# Redesigning a minibinder against a Myroides DUF5606 protein

The target is a DUF5606 domain-containing protein from Myroides.

Target sequence: MSLEKVLAISGKPGLFELIVQTRTGFIAESLVDGKRSTVGLKNNVSLLSEISIYTHEGEIKLFDVFKNIATKENNGEAISHKASDPELVAYFQEVLPNYDSERVYNSDIKKVLNWYNIVQKRGLIQEAFQEAVEESK

Starting binder: DPEVRAVIAELYRLISGFSPISQRFLQELIDEFLDKVRNEGDYTREEFREDAASLIALFRNRLKNRHLNR

This is the structural model for those sequences.
């Protein structure tokens, strides 16, 4: 399991792994509770690796934002997405100072932070961003 | 088999529009499909067409270049 295989599915909370294609879509497994469900071809499905976030100077990939969070937190957990809106905004401004607050809503910030913590708990942040780091650390 | 080759060509055309990290994952899906085509003796033409259509639809309309939100 690696970060590039992680899916977001519109209308379904959390994040998913594609398990197997089916005739009418695919079976996904939740990274949150491990439950499997059928996803139809009409569902909006996104690879996390292809998602971008608006900034005042263009777009940045979600995984680059994850890398910024990982750097700040030493591959540890981010602030809980259940924190107050002002706390979340201040946190996100530190992580991505030039984000476009007219296009990126507070609910989007909550989503990013929730998603980061889901994949971090699965060890995917460490796997994705651990480059030439001593294992003894 | 011309139908298999046409499907393979379309799948590779579709993944070329994705980032290199996404292409690695999408290549695994293609490889899994090709394994069925090559190695499953009871894999029917109907099953092939359904799997191909599903995979093409997944690549074409659902996995590419989405913005955060909605």
């Amino acid at each position: 399991m690696s970060l590039e295989k992680v899916l977001a599915i519109s209308g379904k909370p959390g994040l998913f792994e594609l398990i197997v294609q089916t005739r009418t879509g695919f079976i996904a497994e939740s990274l949150v509770d491990g439950k499997r469900s059928t996803v139809g071809l009409k569902n909006n499905v996104s690879l996390l690796s292809e998602i971008s976030i608006y900034t005042h100077e263009g777009e940045i990939k979600l995984f680059d934002v994850f890398k910024n969070i990982a750097t700040k937190e030493n591959n540890g957990e981010a602030i809980s997405h259940k924190a107050s809106d002002p706390e979340l905004v201040a946190y996100f401004q530190e992580v991505l100072p030039n984000y476009d607050s007219e296009r990126v809503y507070n609910s989007d910030i909550k989503k990013v932070l929730n998603w980061y913590n889901i994949v971090q708990k699965r060890g995917l942040i460490q796997e994705a961003f651990q480059e030439a780091v001593e294992e003894s650390k | 088999d011309p139908e298999v080759r046409a499907v393979i060509a379309e799948l590779y055309r579709l993944i070329s529009g994705f980032s290199p990290i996404s292409q690695r994952f999408l290549q695994e899906l293609i490889d899994e499909f090709l394994d069925k085509v090559r190695n499953e003796g009871d894999y029917t033409r109907e099953e092939f067409r359904e799997d191909a259509a599903s995979l093409i639809a997944l690549f074409r309309n659902r996995l590419k270049n989405r913005h955060l939100n909605r």

All structures and outcomes here come from computational prediction, not from an assay.

## S54V

Problem: Does the binder bind the target better with S54V?

Solution: Yes, far better, by prediction. In the binder's third helix, Ser54 hydrogen-bonds to the backbone of target Thr22. Valine gives up that bond and nestles against target Gln21, Thr24, Gly25 and Leu41, suggesting that a compact nonpolar group is worth more here than a hydroxyl. This mutant becomes the baseline.

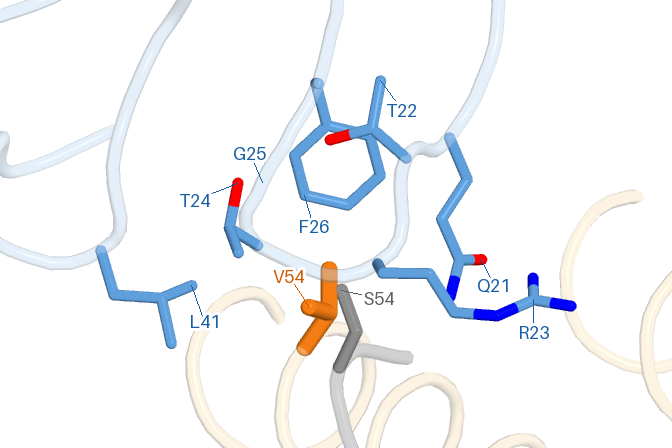
S54V, with the old side chain gray, the new one orange, and target residues including Gln21, Thr24 and Leu41 blue. Dashes in these pictures mark polar contacts in a single prediction; the text counts only contacts that most of the models share.

## D51K

Problem: Does D51K represent an improvement in binding?

Solution: No, it is a large predicted regression. Binder Asp51, in helix 3, forms a salt bridge with target Arg23 and a backbone hydrogen bond to target Gln21. With lysine, the binder cannot be placed reliably, plausibly because attraction to the arginine turns into repulsion. Asp51 stays.

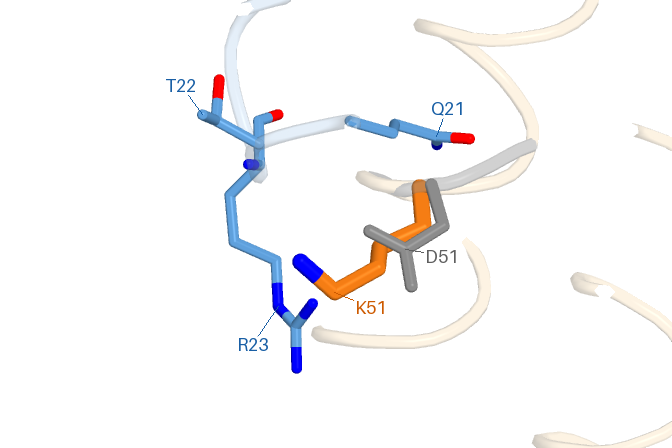
D51K laid onto the earlier design's pose, beside target Gln21, Thr22 and Arg23.

## E32R+L68I

Problem: True or false: E32R+L68I would outperform the baseline.

Solution: True, it is expected to bind better. In binder helix 2, Glu32 has no steady partner, whereas arginine reaches the backbone of target Ile19. In the binder's tail, Ile68 keeps leucine's contacts, including the hydrophobic target residues Ile51, Ile53, Val112 and Trp115, and its backbone adds hydrogen bonds to target Ser52 and Lys111. Either substitution could be responsible, and both carry forward.

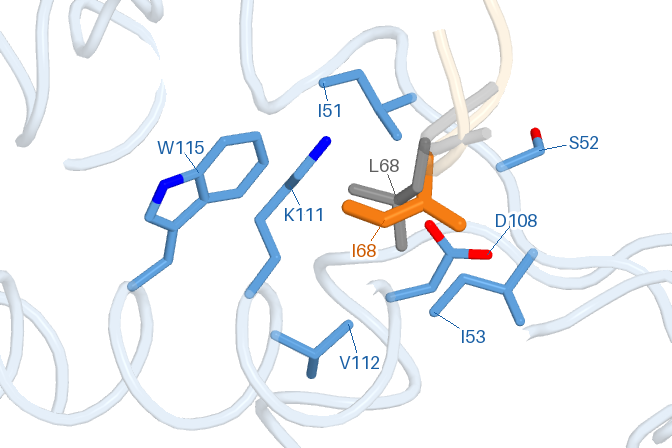
L68I among target Ile51, Ser52, Ile53, Lys111, Val112 and Trp115.

## R62I

Problem: Does R62I weaken binding?

Solution: No, it strengthens predicted binding. Arg62, in binder helix 3, rests against target Leu47. Isoleucine keeps that contact and also meets target Glu50, as binder Arg66 now does. A branched hydrocarbon probably suits the neighboring leucine better than a long, charged side chain. Ile62 joins the baseline.

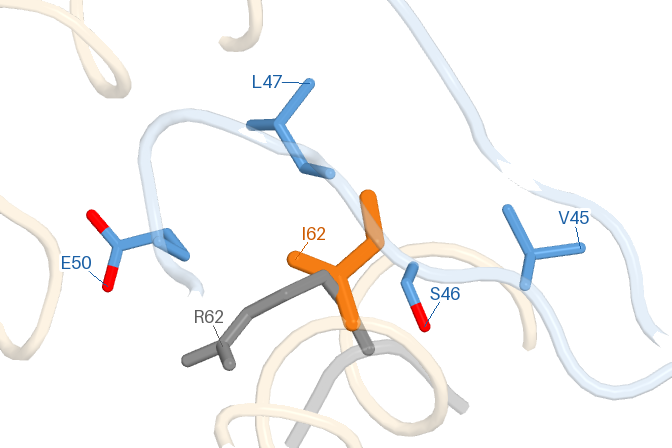
R62I beside target Val45, Ser46, Leu47 and Glu50.

## E28R+K36M+E50M+I62R

Problem: Does the binder bind better with E28R+K36M+E50M+I62R?

Solution: No, modelled binding is far worse. In binder helix 2, E28R removes a salt bridge to target Lys5, while K36M removes a positive charge near target Arg23. In helix 3, Met50 still touches that arginine, and Arg62 trades target Glu50 for Leu7. Losing the salt bridge and undoing R62I are likely costs, though their shares cannot be separated. The baseline stands.

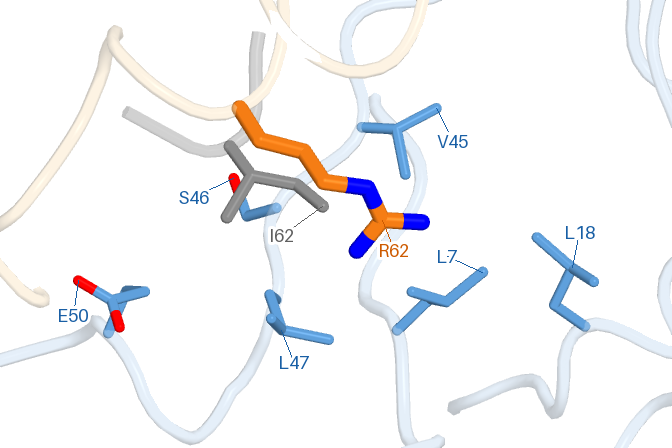
I62R near target Leu7, Leu47 and Glu50.

## H67Y

Problem: Is H67Y an improvement?

Solution: No, predicted binding is neither better nor worse. His67, in the binder's tail, lies against target Ser52, Tyr54 and Glu59. Tyrosine covers the same residues, keeping the hydrogen bond to Glu59 but losing the one to Tyr54. Either ring seems adequate, and the baseline is unchanged.

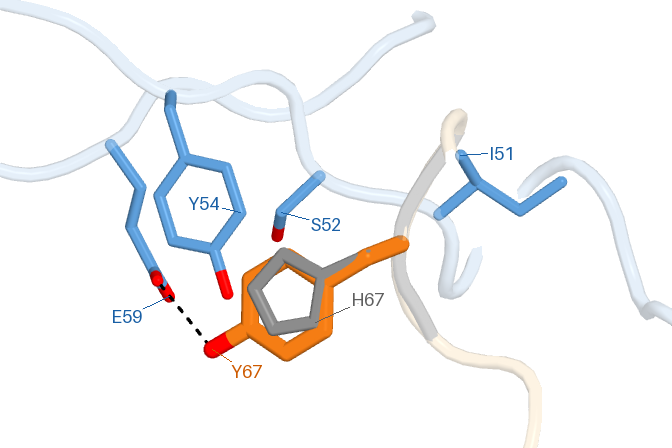
H67Y beside target Ser52, Tyr54 and Glu59.

## F18M

Problem: True or false: F18M would outperform the baseline.

Solution: False, the two are predicted to tie. Phe18, in the loop after the binder's first helix, leans on target Glu50, and methionine does likewise. The aromatic ring appears dispensable, but the substitution is not adopted here.

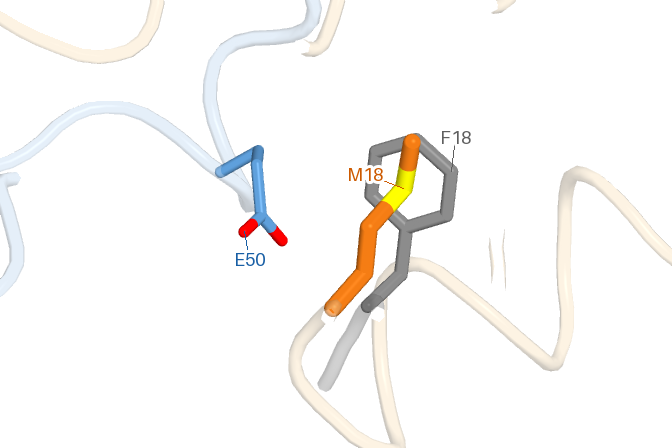
F18M next to target Glu50.

## I15L+V54A+N61R+I68D

Problem: Does I15L+V54A+N61R+I68D weaken binding?

Solution: Yes, it is predicted to. Binder position 15, in helix 1, makes no lasting contact either way. In helix 3, Ala54 only grazes the patch valine covered, and Arg61 hydrogen-bonds to target Asn44 instead of the Val45 backbone. In the tail, Asp68 loses all of isoleucine's steady contacts. Offering a charge to a largely hydrophobic pocket probably hurts, as may shrinking valine, but neither is tested alone. None is kept.

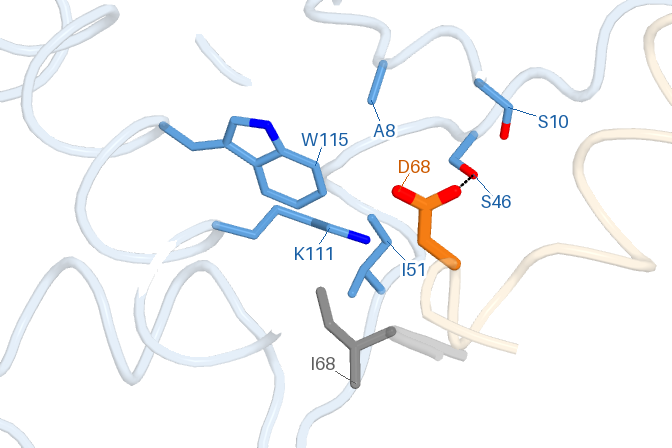
I68D, with the old binder laid onto the new pose, near target Ile51, Lys111 and Trp115.

## F18M+I21L+N61S+H67Y

Problem: Does the binder bind better with F18M+I21L+N61S+H67Y?

Solution: Yes, computed binding is better. In binder helix 2, Leu21 keeps isoleucine's contact with target Glu4 and extends to Ser49 and Phe63. Nearby, binder Ser19 and Ser22 gain hydrogen bonds to the target backbone. Ser61 preserves asparagine's bond to target Val45, while binder Met18 and Tyr67 behave as they did singly. Since those two were neutral alone, a closer fit around Leu21 is a plausible, unproven explanation. All four enter the baseline.

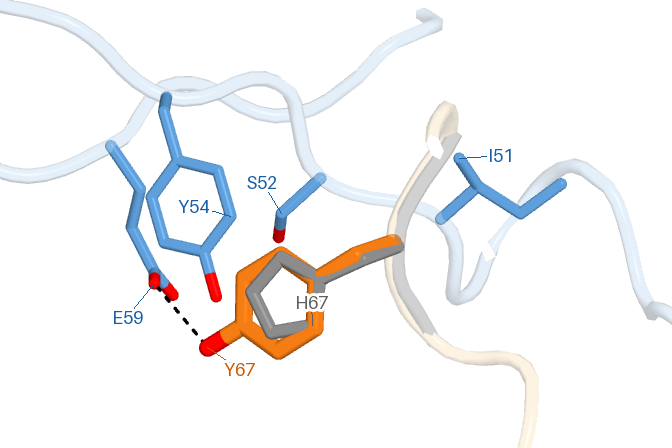
H67Y in the combined mutant, with target Ser52, Tyr54 and Glu59.

## K64L

Problem: Does K64L represent an improvement?

Solution: No, expected binding is about the same. Lys64, at the end of binder helix 3, only brushes target Asn44, and leucine finds no stable partner. It apparently has nothing to bury itself against, and Lys64 stays.

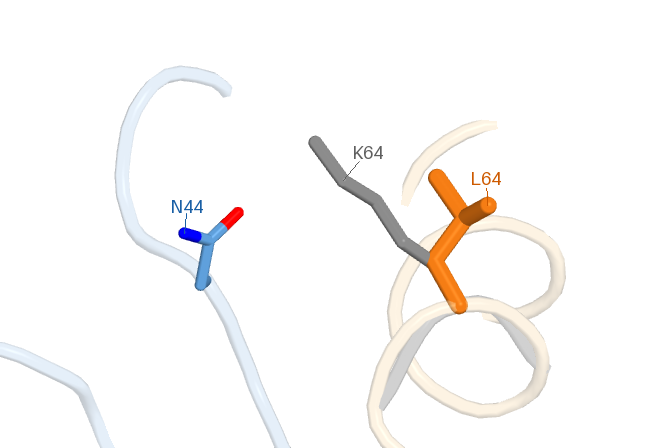
K64L near target Asn44.

## N65Y

Problem: True or false: N65Y would beat the baseline.

Solution: False, the prediction is a tie. Asn65, in the binder's tail, touches target Ser46. Tyrosine lies against target Asn44 and hydrogen-bonds to it, while its backbone bonds to Ser46. The contacts do not explain why this brings no gain. The mutant is set aside.

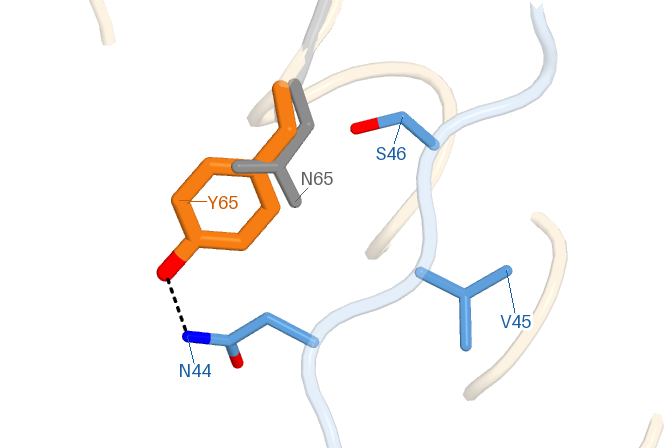
N65Y beside target Asn44, Val45 and Ser46.

## Y43S+K64S+I68W+N69Y

Problem: Does Y43S+K64S+I68W+N69Y weaken binding?

Solution: Yes, modelled binding is weaker. The serines at binder positions 43 (in a loop) and 64 remove only glancing contacts. In the tail, Trp68 loses target Ile53 and the backbone hydrogen bonds to Ser52 and Lys111. Binder Tyr69 touches target Arg103 but lacks asparagine's bond to its backbone. Tryptophan may be too bulky to seat the tail properly, though its effect is not isolated. The baseline holds.

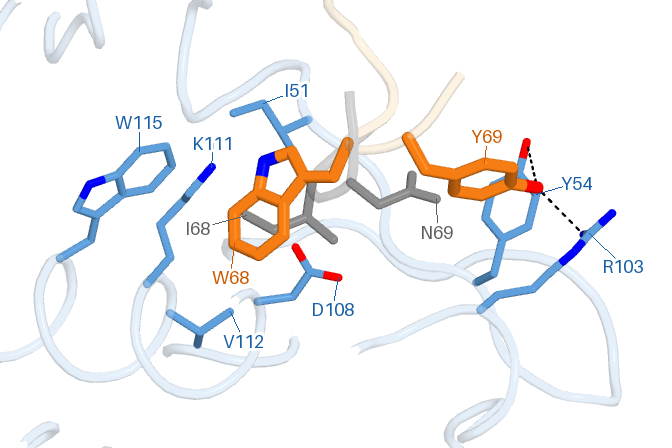
I68W+N69Y among target Ile51, Tyr54, Arg103, Lys111 and Trp115.

## L26I

Problem: Does the binder bind better with L26I?

Solution: No, about the same, by prediction. At this position in binder helix 2, both leucine and isoleucine meet target Leu47, so the hydrophobic contact seems to tolerate either branching pattern. Leu26 remains.

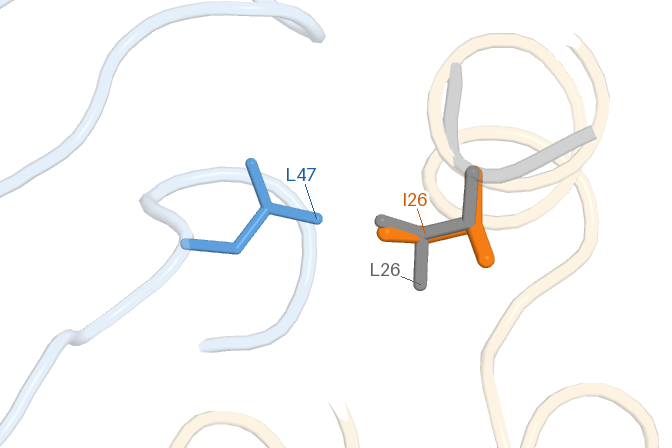
L26I against target Leu47.

## M18Y+I62Y

Problem: Is M18Y+I62Y an improvement?

Solution: No, predicted binding falls sharply. Binder Tyr18 still touches target Glu50, but binder Tyr62 leaves Glu50 and spreads over target Leu7, Val45, Ser46 and Leu47. Binder Ser19 and Ser22 lose their hydrogen bonds to the target backbone. The added bulk of one or both rings may nudge the binder out of place. Neither is kept.

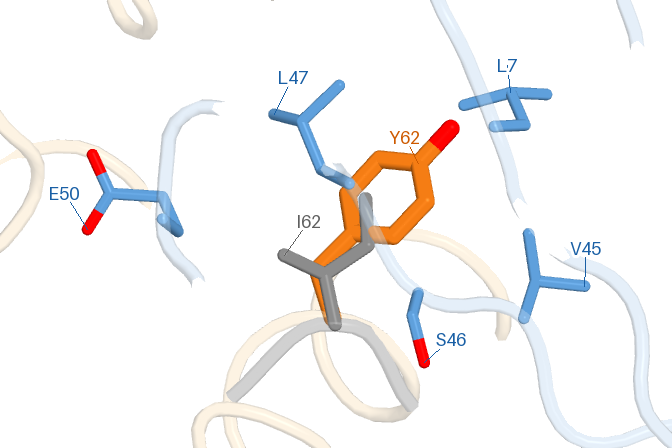
I62Y beside target Leu7, Val45, Ser46, Leu47 and Glu50.

## M18H+V54L

Problem: True or false: M18H+V54L would outperform the baseline.

Solution: False, it is expected to underperform by a wide margin. Binder His18 keeps the contact with target Glu50, while binder Leu54 exchanges target Gln21 for Phe26. Over in helix 2, binder Phe25 loses target Glu4, and binder Leu26 loses target Leu47. Leucine may overfill valine's site, although histidine could share the blame. The baseline is retained.

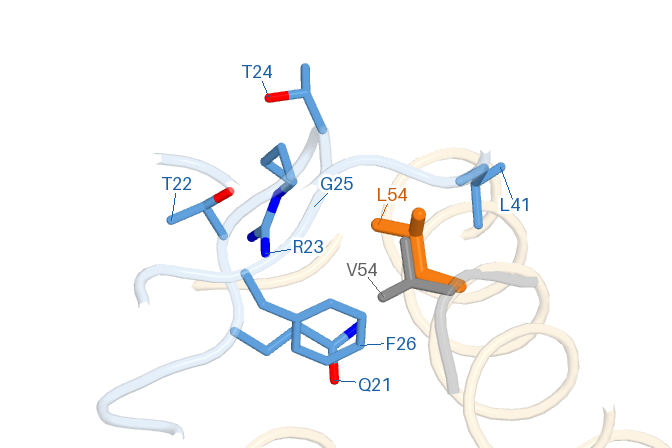
V54L among target Gln21, Thr24, Gly25, Phe26 and Leu41.

## N65Q

Problem: Does N65Q weaken binding?

Solution: No, computed binding looks unaffected. The longer amide reaches target Asn44 and Val45 as well as Ser46, while binder Asn69 slips off target Tyr54. As with tyrosine at this tail position, wider contact brings no benefit, and Asn65 stays.

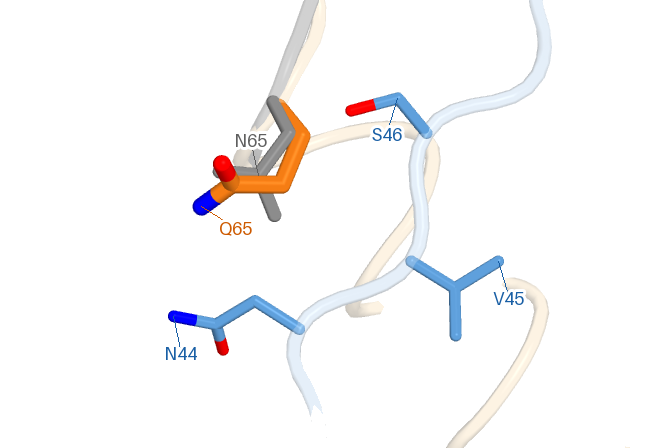
N65Q alongside target Asn44, Val45 and Ser46.

## E47F

Problem: Does the binder bind better with E47F?

Solution: No, the prediction is about the same. Glu47, in binder helix 3, forms a salt bridge with target Arg23. Phenylalanine still lies against that arginine, and binder Glu40 forms a new bridge to it, which may compensate. The substitution is not carried forward.

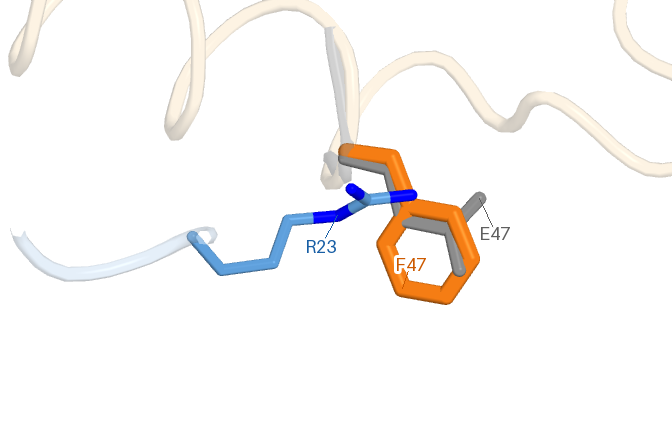
E47F beside target Arg23.

## The final design

The best design carries F18M+I21L+E32R+S54V+N61S+R62I+H67Y+L68I. It is predicted to bind far better than the starting binder, with a confidently modelled interface.

Final binder: DPEVRAVIAELYRLISGMSPLSQRFLQELIDRFLDKVRNEGDYTREEFREDAAVLIALFRSILKNRYINR

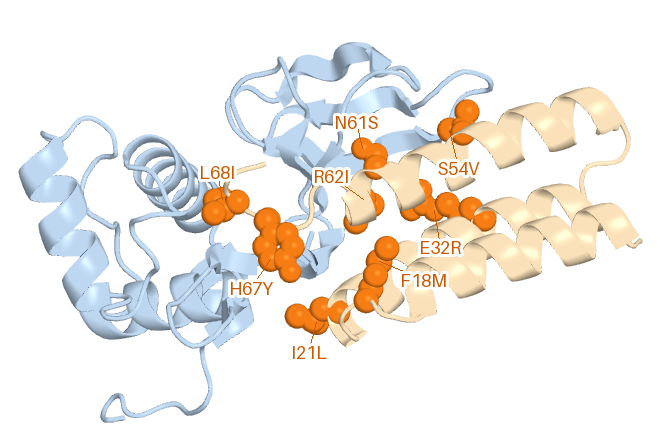
The final complex, with the target pale blue, the binder pale orange, and side chains that differ from the start as orange spheres.

## What this target wants

The predictions favor aliphatic side chains of well-matched size. The clearest cases are binder Val54, against target Thr24, Gly25 and Leu41, and binder Ile62, against target Leu47 and Glu50. Combined mutants also support binder Ile68 in the pocket lined by target Ile51, Ile53, Val112 and Trp115, and binder Leu21 near target Phe63.

Among polar contacts, they favor an acid at binder position 51, facing target Arg23. The best design also pairs binder Glu28 with target Lys5 and uses binder Ser19 and Ser22 to hydrogen-bond to target Ser49 and Glu50. Binder positions 18, 26, 47, 64, 65 and 67 tolerate the single substitutions tried.

The predictions argue against lysine at binder position 51 and arginine at 62. Less certainly, because these appear only in combinations, they disfavor alanine or leucine at 54, tyrosine at 62, aspartate or tryptophan at 68, and a reversed charge at 28.